# Tuning a nanobody against FliT

The target, the flagellar protein FliT from Enterobacter: MADKLTRQIALMLQSNERLQQLADEEAWEYFNEEVAAYARGMQALCEFNLSPLAEDVRAQLAQLLAQDERLRQRMSVRLGHLSNNISALLKSNASAQAYHTV

The starting nanobody (VHH): QVQLQESGGGLVQAGGSLRLSCAASGRTSSIDIMGWFRQAPGKEREFVTAIFVRLGMANYADSVKGRFTISRDNAKNTAYLQMNSLKPEDTAVYYCAGLDLRKPNPTGDFDYWGQGTQVTVSS

A model of the two together, with the target as the first chain:
């Protein structure tokens, strides 16, 4: 039977793909609407037992973490472009969260 | 090849604090998740906390929430476990562990383990 962790990873991969597409399209308003739910879903991964992990789950989680890093790098580039004009406003929101509104 | 070395264990009175360190060496970029486990005599090893290395997000066992904090020094490839408000039931050998999600591991456990460091909390 499928476990909850496997289903969560699949949902996050789908959400990541949608966010990547929105970033490709420069549809940042829609991106910002979706990214909060994505961030909450990624945080929920911390609620699962990570030992033991089946081999296929390890592979899927590795894929998700790689795609997440790519997404976060794209967000960092976007924020860098914004910082030339609005950096003072963004500095006041230094956050422990890995994901920011762009 | 990753090696993990714990330090900072010792004897402390109840209510006291200790900070454990876990220094990683070798191919440390392969570690996706770092964590701490503990084992008291006669008991099974139990999960204490883990951190997703690149995300910085951490998970804690219910028994240590609010008292223990995991953190990481990116420059030193070192994870820390700050243990506050220690209780006699926290007495155990504490193990640092690393998980490389791309490494085959039929047991499904964490892939790398330190030697352990003793923490003893006296009443």
């Amino acid at each position: 039977m499928a476990d909850k962790l496997t289903r969560q990873i699949a949902l996050m991969l789908q959400s990541n793909e949608r966010l990547q597409q929105l970033a490709d399209e420069e549809a940042w308003e829609y991106f910002n609407e979706e990214v909060a739910a994505y961030a909450r879903g990624m945080q929920a991964l911390c609620e699962f037992n990570l030992s033991p992990l089946a081999e296929d789950v390890r592979a899927q989680l590795a894929q998700l973490l790689a795609q997440d890093e790519r997404l976060r790098q794209r967000m960092s580039v976007r924020l860098g472009h914004l910082s030339n004009n609005i950096s003072a406003l963004l500095k006041s929101n230094a956050s422990a969260q890995a994901y920011h509104t762009v | 090849q990753v090696q993990l070395q714990e330090s900072g264990g010792g004897l402390v009175q109840a209510g006291g604090s200790l900070r454990l360190s876990c220094a990683a060496s070798g191919r440390t970029s392969s570690i996706d998740i770092m964590g701490w486990f503990r084992q008291a005599p006669g008991k099974e090893r139990e999960f204490v906390t883990a951190i997703f290395v690149r995300l910085g997000m951490a998970n804690y066992a219910d028994s240590v929430k609010g008292r223990f904090t995991i953190s990481r020094d990116n420059a030193k490839n070192t994870a820390y476990l700050q243990m506050n408000s220690l209780k006699p039931e926290d007495t155990a050998v504490y193990y640092c562990a690393g998980l490389d999600l791309r490494k085959p591991n039929p047991t499904g456990d964490f892939d790398y383990w330190g030697q352990g460091t003793q923490v003893t909390v006296s009443s």

The site on FliT ran from a helix carrying Met42 and Cys46, through a loop with Leu50, Ser51 and Leu53, into a helical stretch from Glu55 to Arg72. The nanobody's CDR2 lay against the first helix, Leu50 and the region from Leu65 to Arg72, while CDR3 met the loop and the surface around Arg58. CDR1 also reached Leu50.

All structures and binding effects here come from computational prediction, not from laboratory measurement. Each round made replacements in the nanobody and compared the result with the baseline, the best design up to that point. Residues are numbered sequentially along each chain, without an antibody numbering scheme.

## Round 1: L55F + F110K

This pair was predicted to bind far worse. In the baseline, Leu55 in CDR2 rested against FliT's Arg72, and Phe110 in CDR3 covered FliT's Leu50 and Ser51. The variant could not be placed reliably on the target. Putting a charged lysine beside a leucine may have been costly, though the bulkier ring at 55 could also have contributed.

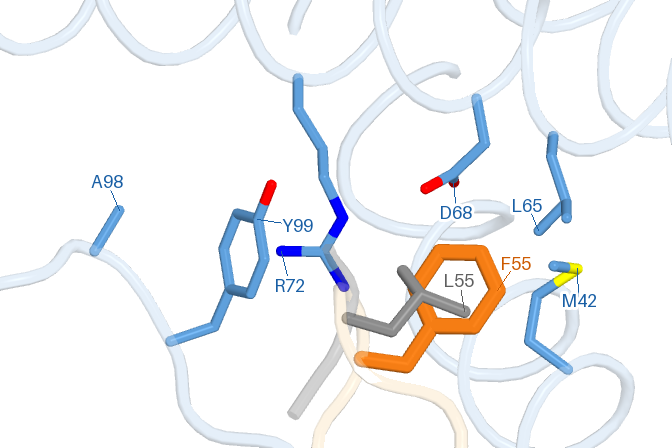
L55F near FliT's Leu65, Asp68 and Arg72, with the old side chain in gray, the new one in orange and target residues in blue. Each close-up shows one of several predicted models, with close polar atoms joined by dashes; some don't hold up in repeat predictions, and the text doesn't count them.

## Round 2: F52N

F52N alone ranked far lower. The Phe52 ring in CDR2 had sat among FliT's Cys46, Leu50 and Leu65, and with asparagine there, no convincing complex emerged. A small polar amide is probably a poor substitute for a ring on such a greasy patch.

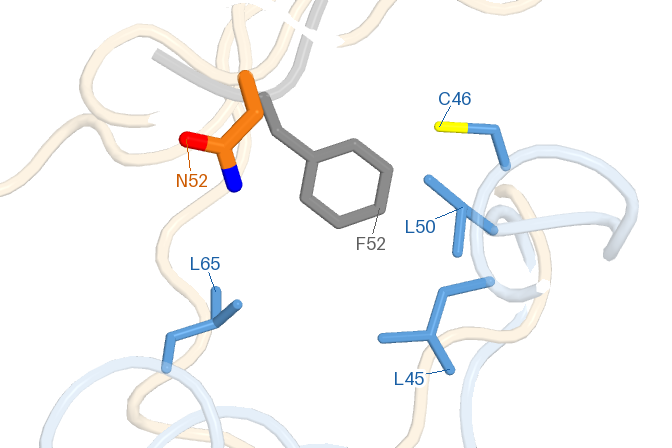
F52N with FliT's Cys46, Leu50 and Leu65.

## Round 3: L99E + T107Y

Together, these CDR3 replacements were predicted to be strongly deleterious. Leu99 had only grazed FliT's Leu50, Leu53 and Arg58, and Thr107 had brushed FliT's Pro52. Such light contacts do little to explain the result, and the variant's binding mode was uncertain. A carboxylate near the target's leucines is one possible cause.

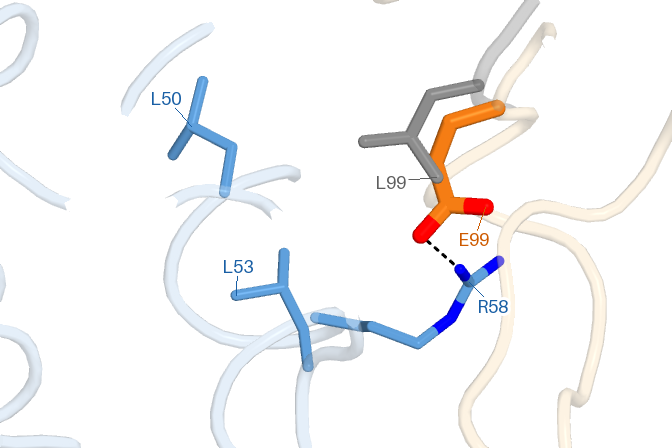
L99E beside FliT's Leu50, Leu53 and Arg58.

## Round 4: D100E + F110L

A large predicted loss followed these conservative-looking CDR3 replacements. Asp100 had hydrogen-bonded through its backbone to FliT's Arg58, while Phe110 lay on the target loop. No dependable arrangement was found for the variant. The longer acid might have disturbed CDR3's shape, or leucine might have covered less than the ring did.

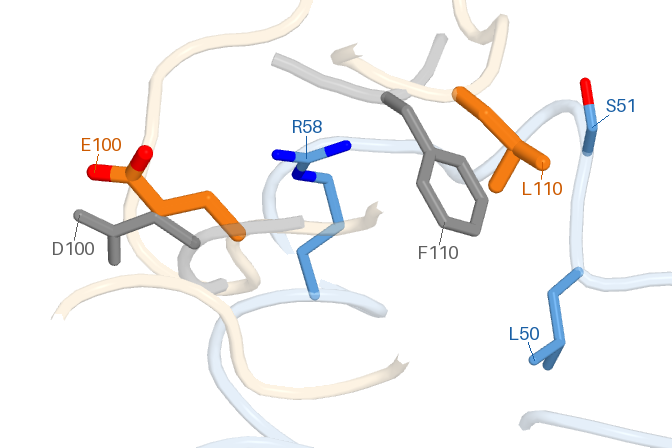
F110L and D100E with FliT's Leu50, Ser51 and Arg58.

## Round 5: N59M

N59M was predicted to bind better and became the baseline. Asn59 in CDR2 had touched FliT's Cys46 and hydrogen-bonded to its backbone. Methionine gave up that bond, kept the contact with Cys46 and also reached FliT's Leu50. A flexible, nonpolar side chain spanning the two apparently suited this patch better than the amide did.

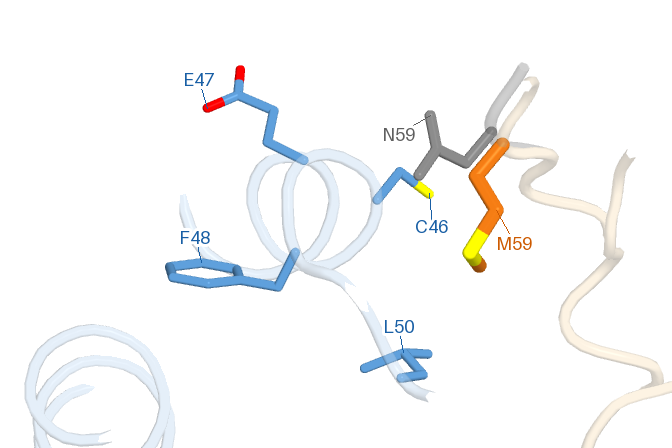
N59M near FliT's Cys46, Phe48 and Leu50.

## Round 6: F52V + L99Y

The combination ranked far below the new baseline. Valine is hydrophobic, but probably too short to span FliT's Cys46, Leu50 and Leu65 as Phe52 had. Tyrosine, meanwhile, added bulk where Leu99 had only skimmed the target. Without a trustworthy model of the complex, either could have been responsible.

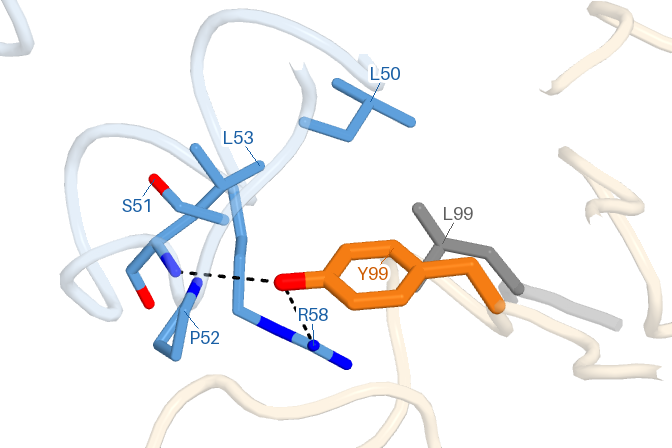
L99Y with FliT's Leu50, Leu53 and Arg58.

## Round 7: F52L + G108D

These replacements were predicted to be severely damaging. Leucine removed the ring from the nonpolar patch under CDR2. In CDR3, Gly108 had made a backbone-to-backbone hydrogen bond with FliT's Leu53, a close approach that may favor a residue without a side chain. The variant settled into no clear position, and the two effects could not be separated.

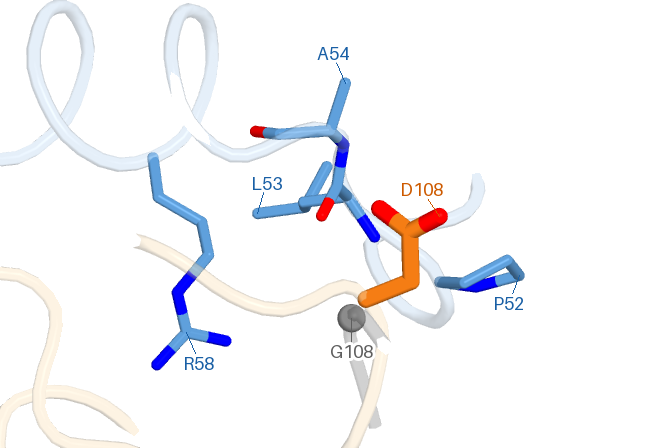
G108D beside FliT's Pro52, Leu53 and Arg58.

## Round 8: P106I + D111E

Predicted binding was much worse with this CDR3 pair. Pro106 had been at the fringe of FliT's Glu55, and Asp111 had formed a salt bridge with FliT's Arg58. Glutamate kept the charge, yet the complex could no longer be modelled with confidence. Its extra length may have misaligned the bridge, or losing proline may have loosened the loop.

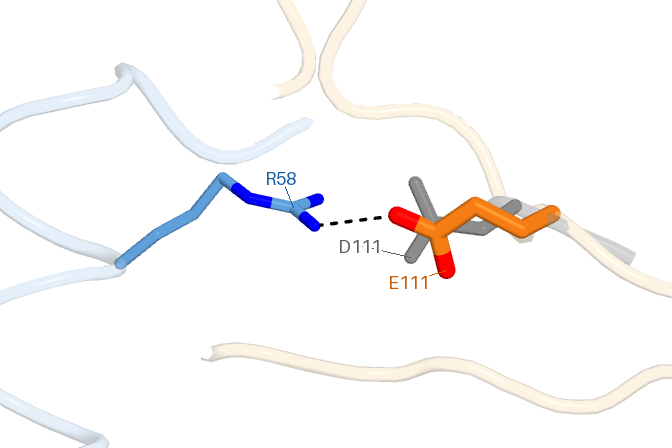
D111E with FliT's Arg58.

## Round 9: L99I + D109T

This CDR3 pair was predicted to be beneficial and was carried forward. Ile99 grazed FliT's Leu50, Leu53 and Arg58, just as leucine had. Asp109's backbone hydrogen bond to Arg58 disappeared, leaving Thr109 in light contact with that residue and FliT's Ser51. In CDR1, Ile33 regained its starting contact with Leu50.

These contacts do not clearly account for the gain. Both new residues branch close to the backbone and might have steadied CDR3, but neither was tried alone.

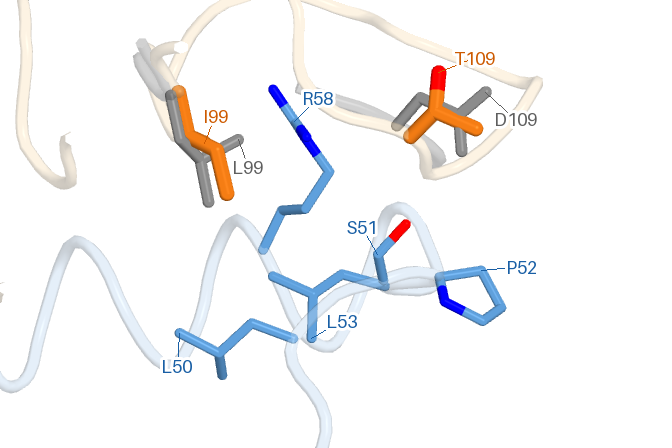
D109T and L99I near FliT's Leu50, Ser51, Leu53 and Arg58.

## Round 10: A58Y + M59L

The two CDR2 replacements brought a steep predicted loss. The nanobody's Ala58 had sat at the edge of FliT's Cys46, next to where Met59 bridged Cys46 and Leu50. The prediction offered no reliable complex. Tyrosine may have crowded the area, or the shorter, branched leucine may have lacked methionine's reach.

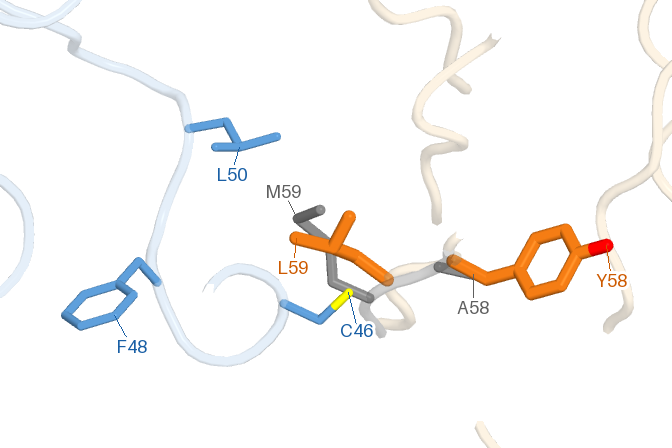
M59L and A58Y with FliT's Cys46, Phe48 and Leu50.

## Round 11: I33T + R54L

This variant was predicted to bind much worse. Ile33 in CDR1 had leaned on FliT's Leu50, and Arg54 in CDR2 had formed a salt bridge with FliT's Glu69. The pair put a polar group by the leucine and a greasy one by the glutamate. Either mismatch might explain why the nanobody found no well-defined placement.

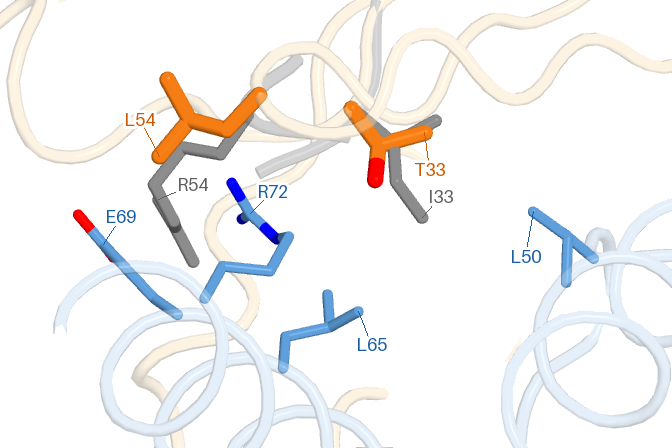
R54L and I33T with FliT's Leu50, Glu69 and Arg72.

## Round 12: D32I + F110L

The pair ranked far lower. Asp32 in CDR1 had made only glancing contact with FliT's Leu65, and Phe110 by now rested on FliT's Ser51. The variant's position on the target was unresolved. F110L had also been part of a large predicted loss in round 4, which cast suspicion on removing the ring without isolating that effect.

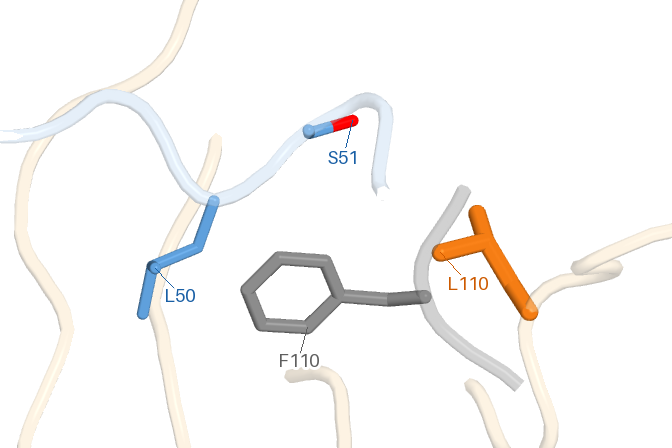
F110L beside FliT's Leu50 and Ser51.

## Round 13: M57L + F110Y

These replacements were predicted to be neutral, so the baseline stayed. In CDR2, Leu57 kept Met57's contacts with FliT's Gln43 and Cys46 but lost FliT's Met42. Tyr110 lay on the target's Ser51 as phenylalanine had, and the nanobody's Arg102 picked up the target's Ala62. Keeping an aromatic ring at 110 may have been what let this pair hold level.

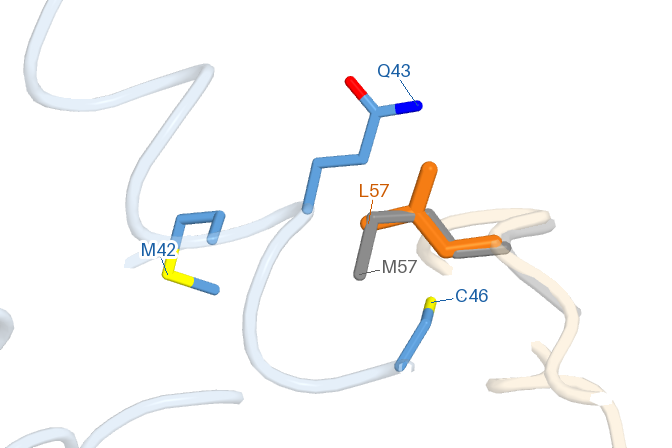
M57L with FliT's Met42, Gln43 and Cys46.

## Round 14: K103I

K103I was predicted to be tolerated, with no clear gain, and was not kept. Lys103 in CDR3 had hydrogen-bonded to FliT's Arg58 through its backbone, and isoleucine did the same. A main-chain bond can survive a very different side chain, which likely explains why the lysine's charge was not missed.

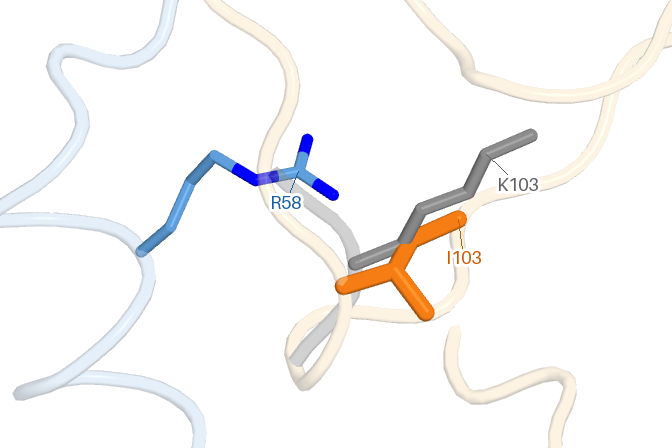
K103I next to FliT's Arg58.

## Round 15: L101I + F110N

This CDR3 combination was predicted to be highly deleterious. Leu101 had nestled against FliT's Arg58, Leu61 and Ala62, where isoleucine's different branching may have fitted poorly. Asparagine also removed the Phe110 ring from FliT's Ser51. No credible complex was available to tell these explanations apart.

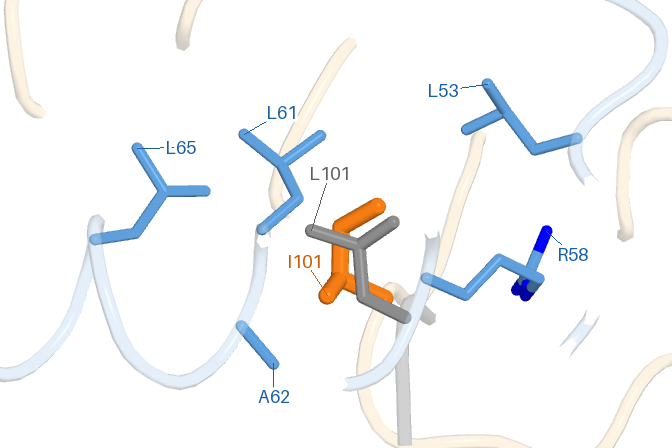
L101I among FliT's Arg58, Leu61, Ala62 and Leu65.

## Round 16: R54G + L55T

The CDR2 pair ranked about level with the baseline and was set aside. Gly54 lost the salt bridge to FliT's Glu69 but made a backbone hydrogen bond to FliT's Arg72, against which Thr55 rested as leucine had. The nanobody's Met57 slipped off the target's Cys46.

The salt bridge thus appeared dispensable in this setting. Its loss alone may therefore not explain round 11, where the leucine itself or I33T could have mattered.

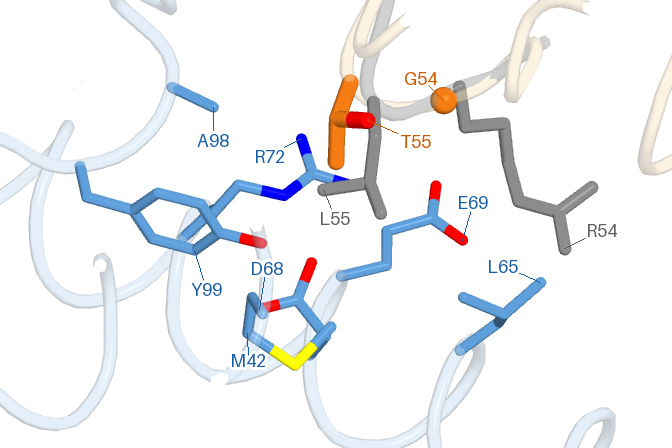
L55T and R54G near FliT's Asp68, Glu69 and Arg72.

## Round 17: L55P + P104R

This pair was predicted to be advantageous and became the baseline. Pro55 in CDR2 kept leucine's contact with FliT's Arg72, and Arg104 in CDR3 only brushed FliT's Glu55, as proline had. Elsewhere, the nanobody's Phe52 gained the target's Leu61 and its Arg102 gained Ala62, while its Ile33 left Leu50.

Proline may have stiffened CDR2 in a useful shape, and arginine may have added some attraction to the glutamate, although no salt bridge appeared. Neither replacement could be credited alone.

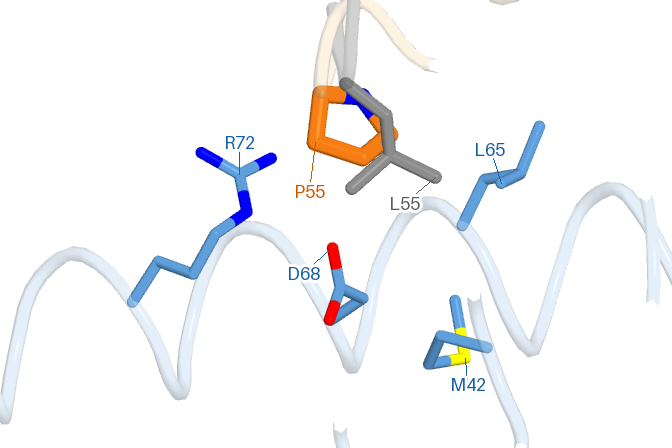
L55P with FliT's Leu65, Asp68 and Arg72.

## Round 18: M59P + R102Q

The variant was predicted to bind worse and was not adopted. Pro59 in CDR2 still touched FliT's Cys46 but no longer reached FliT's Leu50, and Gln102 in CDR3 only skimmed FliT's Ala62, where arginine had packed. The nanobody's Phe52 also lost Cys46.

New contacts from its Ile33 and Phe110 to the target's Leu50, and from its Met57 to the target's Leu45, apparently did not compensate. Both shorter side chains may have contributed to the loss.

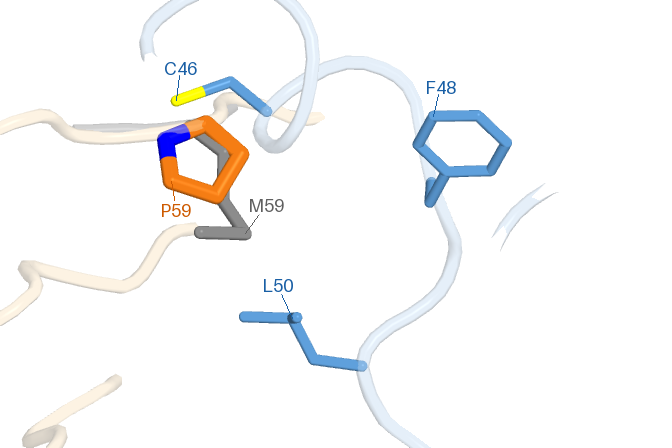
M59P beside FliT's Cys46, Phe48 and Leu50.

## What FliT wants from a binder

The best design came from round 17 and carried N59M + L99I + D109T + L55P + P104R. It was predicted to bind far better than the start, with a confidently modelled interface.

Its sequence: QVQLQESGGGLVQAGGSLRLSCAASGRTSSIDIMGWFRQAPGKEREFVTAIFVRPGMAMYADSVKGRFTISRDNAKNTAYLQMNSLKPEDTAVYYCAGIDLRKRNPTGTFDYWGQGTQVTVSS

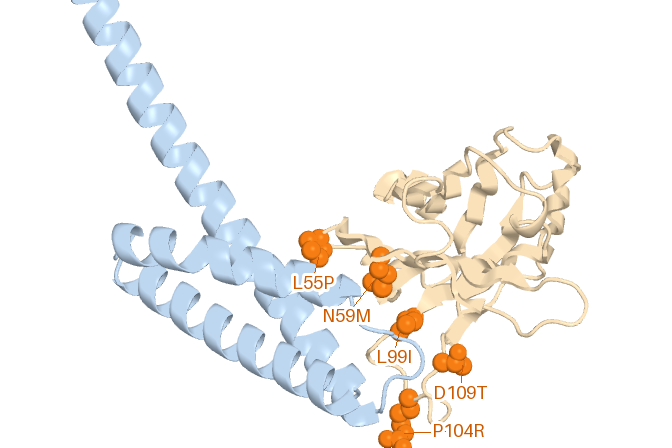
The whole final complex, with FliT in pale blue, the nanobody in pale orange and side chains that differ from the start as orange spheres.

The predictions favor nonpolar coverage of FliT's Cys46, Leu50, Leu61 and Leu65. In the nanobody, that means a phenylalanine at 52 and a long, flexible methionine at 59, the positions with the clearest single-replacement evidence. Met57 extended the coverage to FliT's Met42. Nearby there was more freedom: proline or threonine at 55 could rest on FliT's Arg72, and Arg54's salt bridge to FliT's Glu69 appeared optional.

In CDR3, the predictions favor preserving the arrangement around FliT's Arg58: a salt bridge from Asp111, backbone hydrogen bonds from Asp100 and Lys103, and packing from Leu101. The side chain at 103 had latitude. Along the target loop, the favored design bonded Gly108 to Leu53 and Thr109 to Ser51, with an aromatic ring at 110 and Ile99 close by.

The predictions argue most directly against a small polar residue at nanobody position 52. They also caution against aliphatic residues there, non-aromatic residues at 110, charge or bulk at 99, a side chain at 108, and longer acids at 100 or 111. Those warnings are less certain, because each came from paired replacements.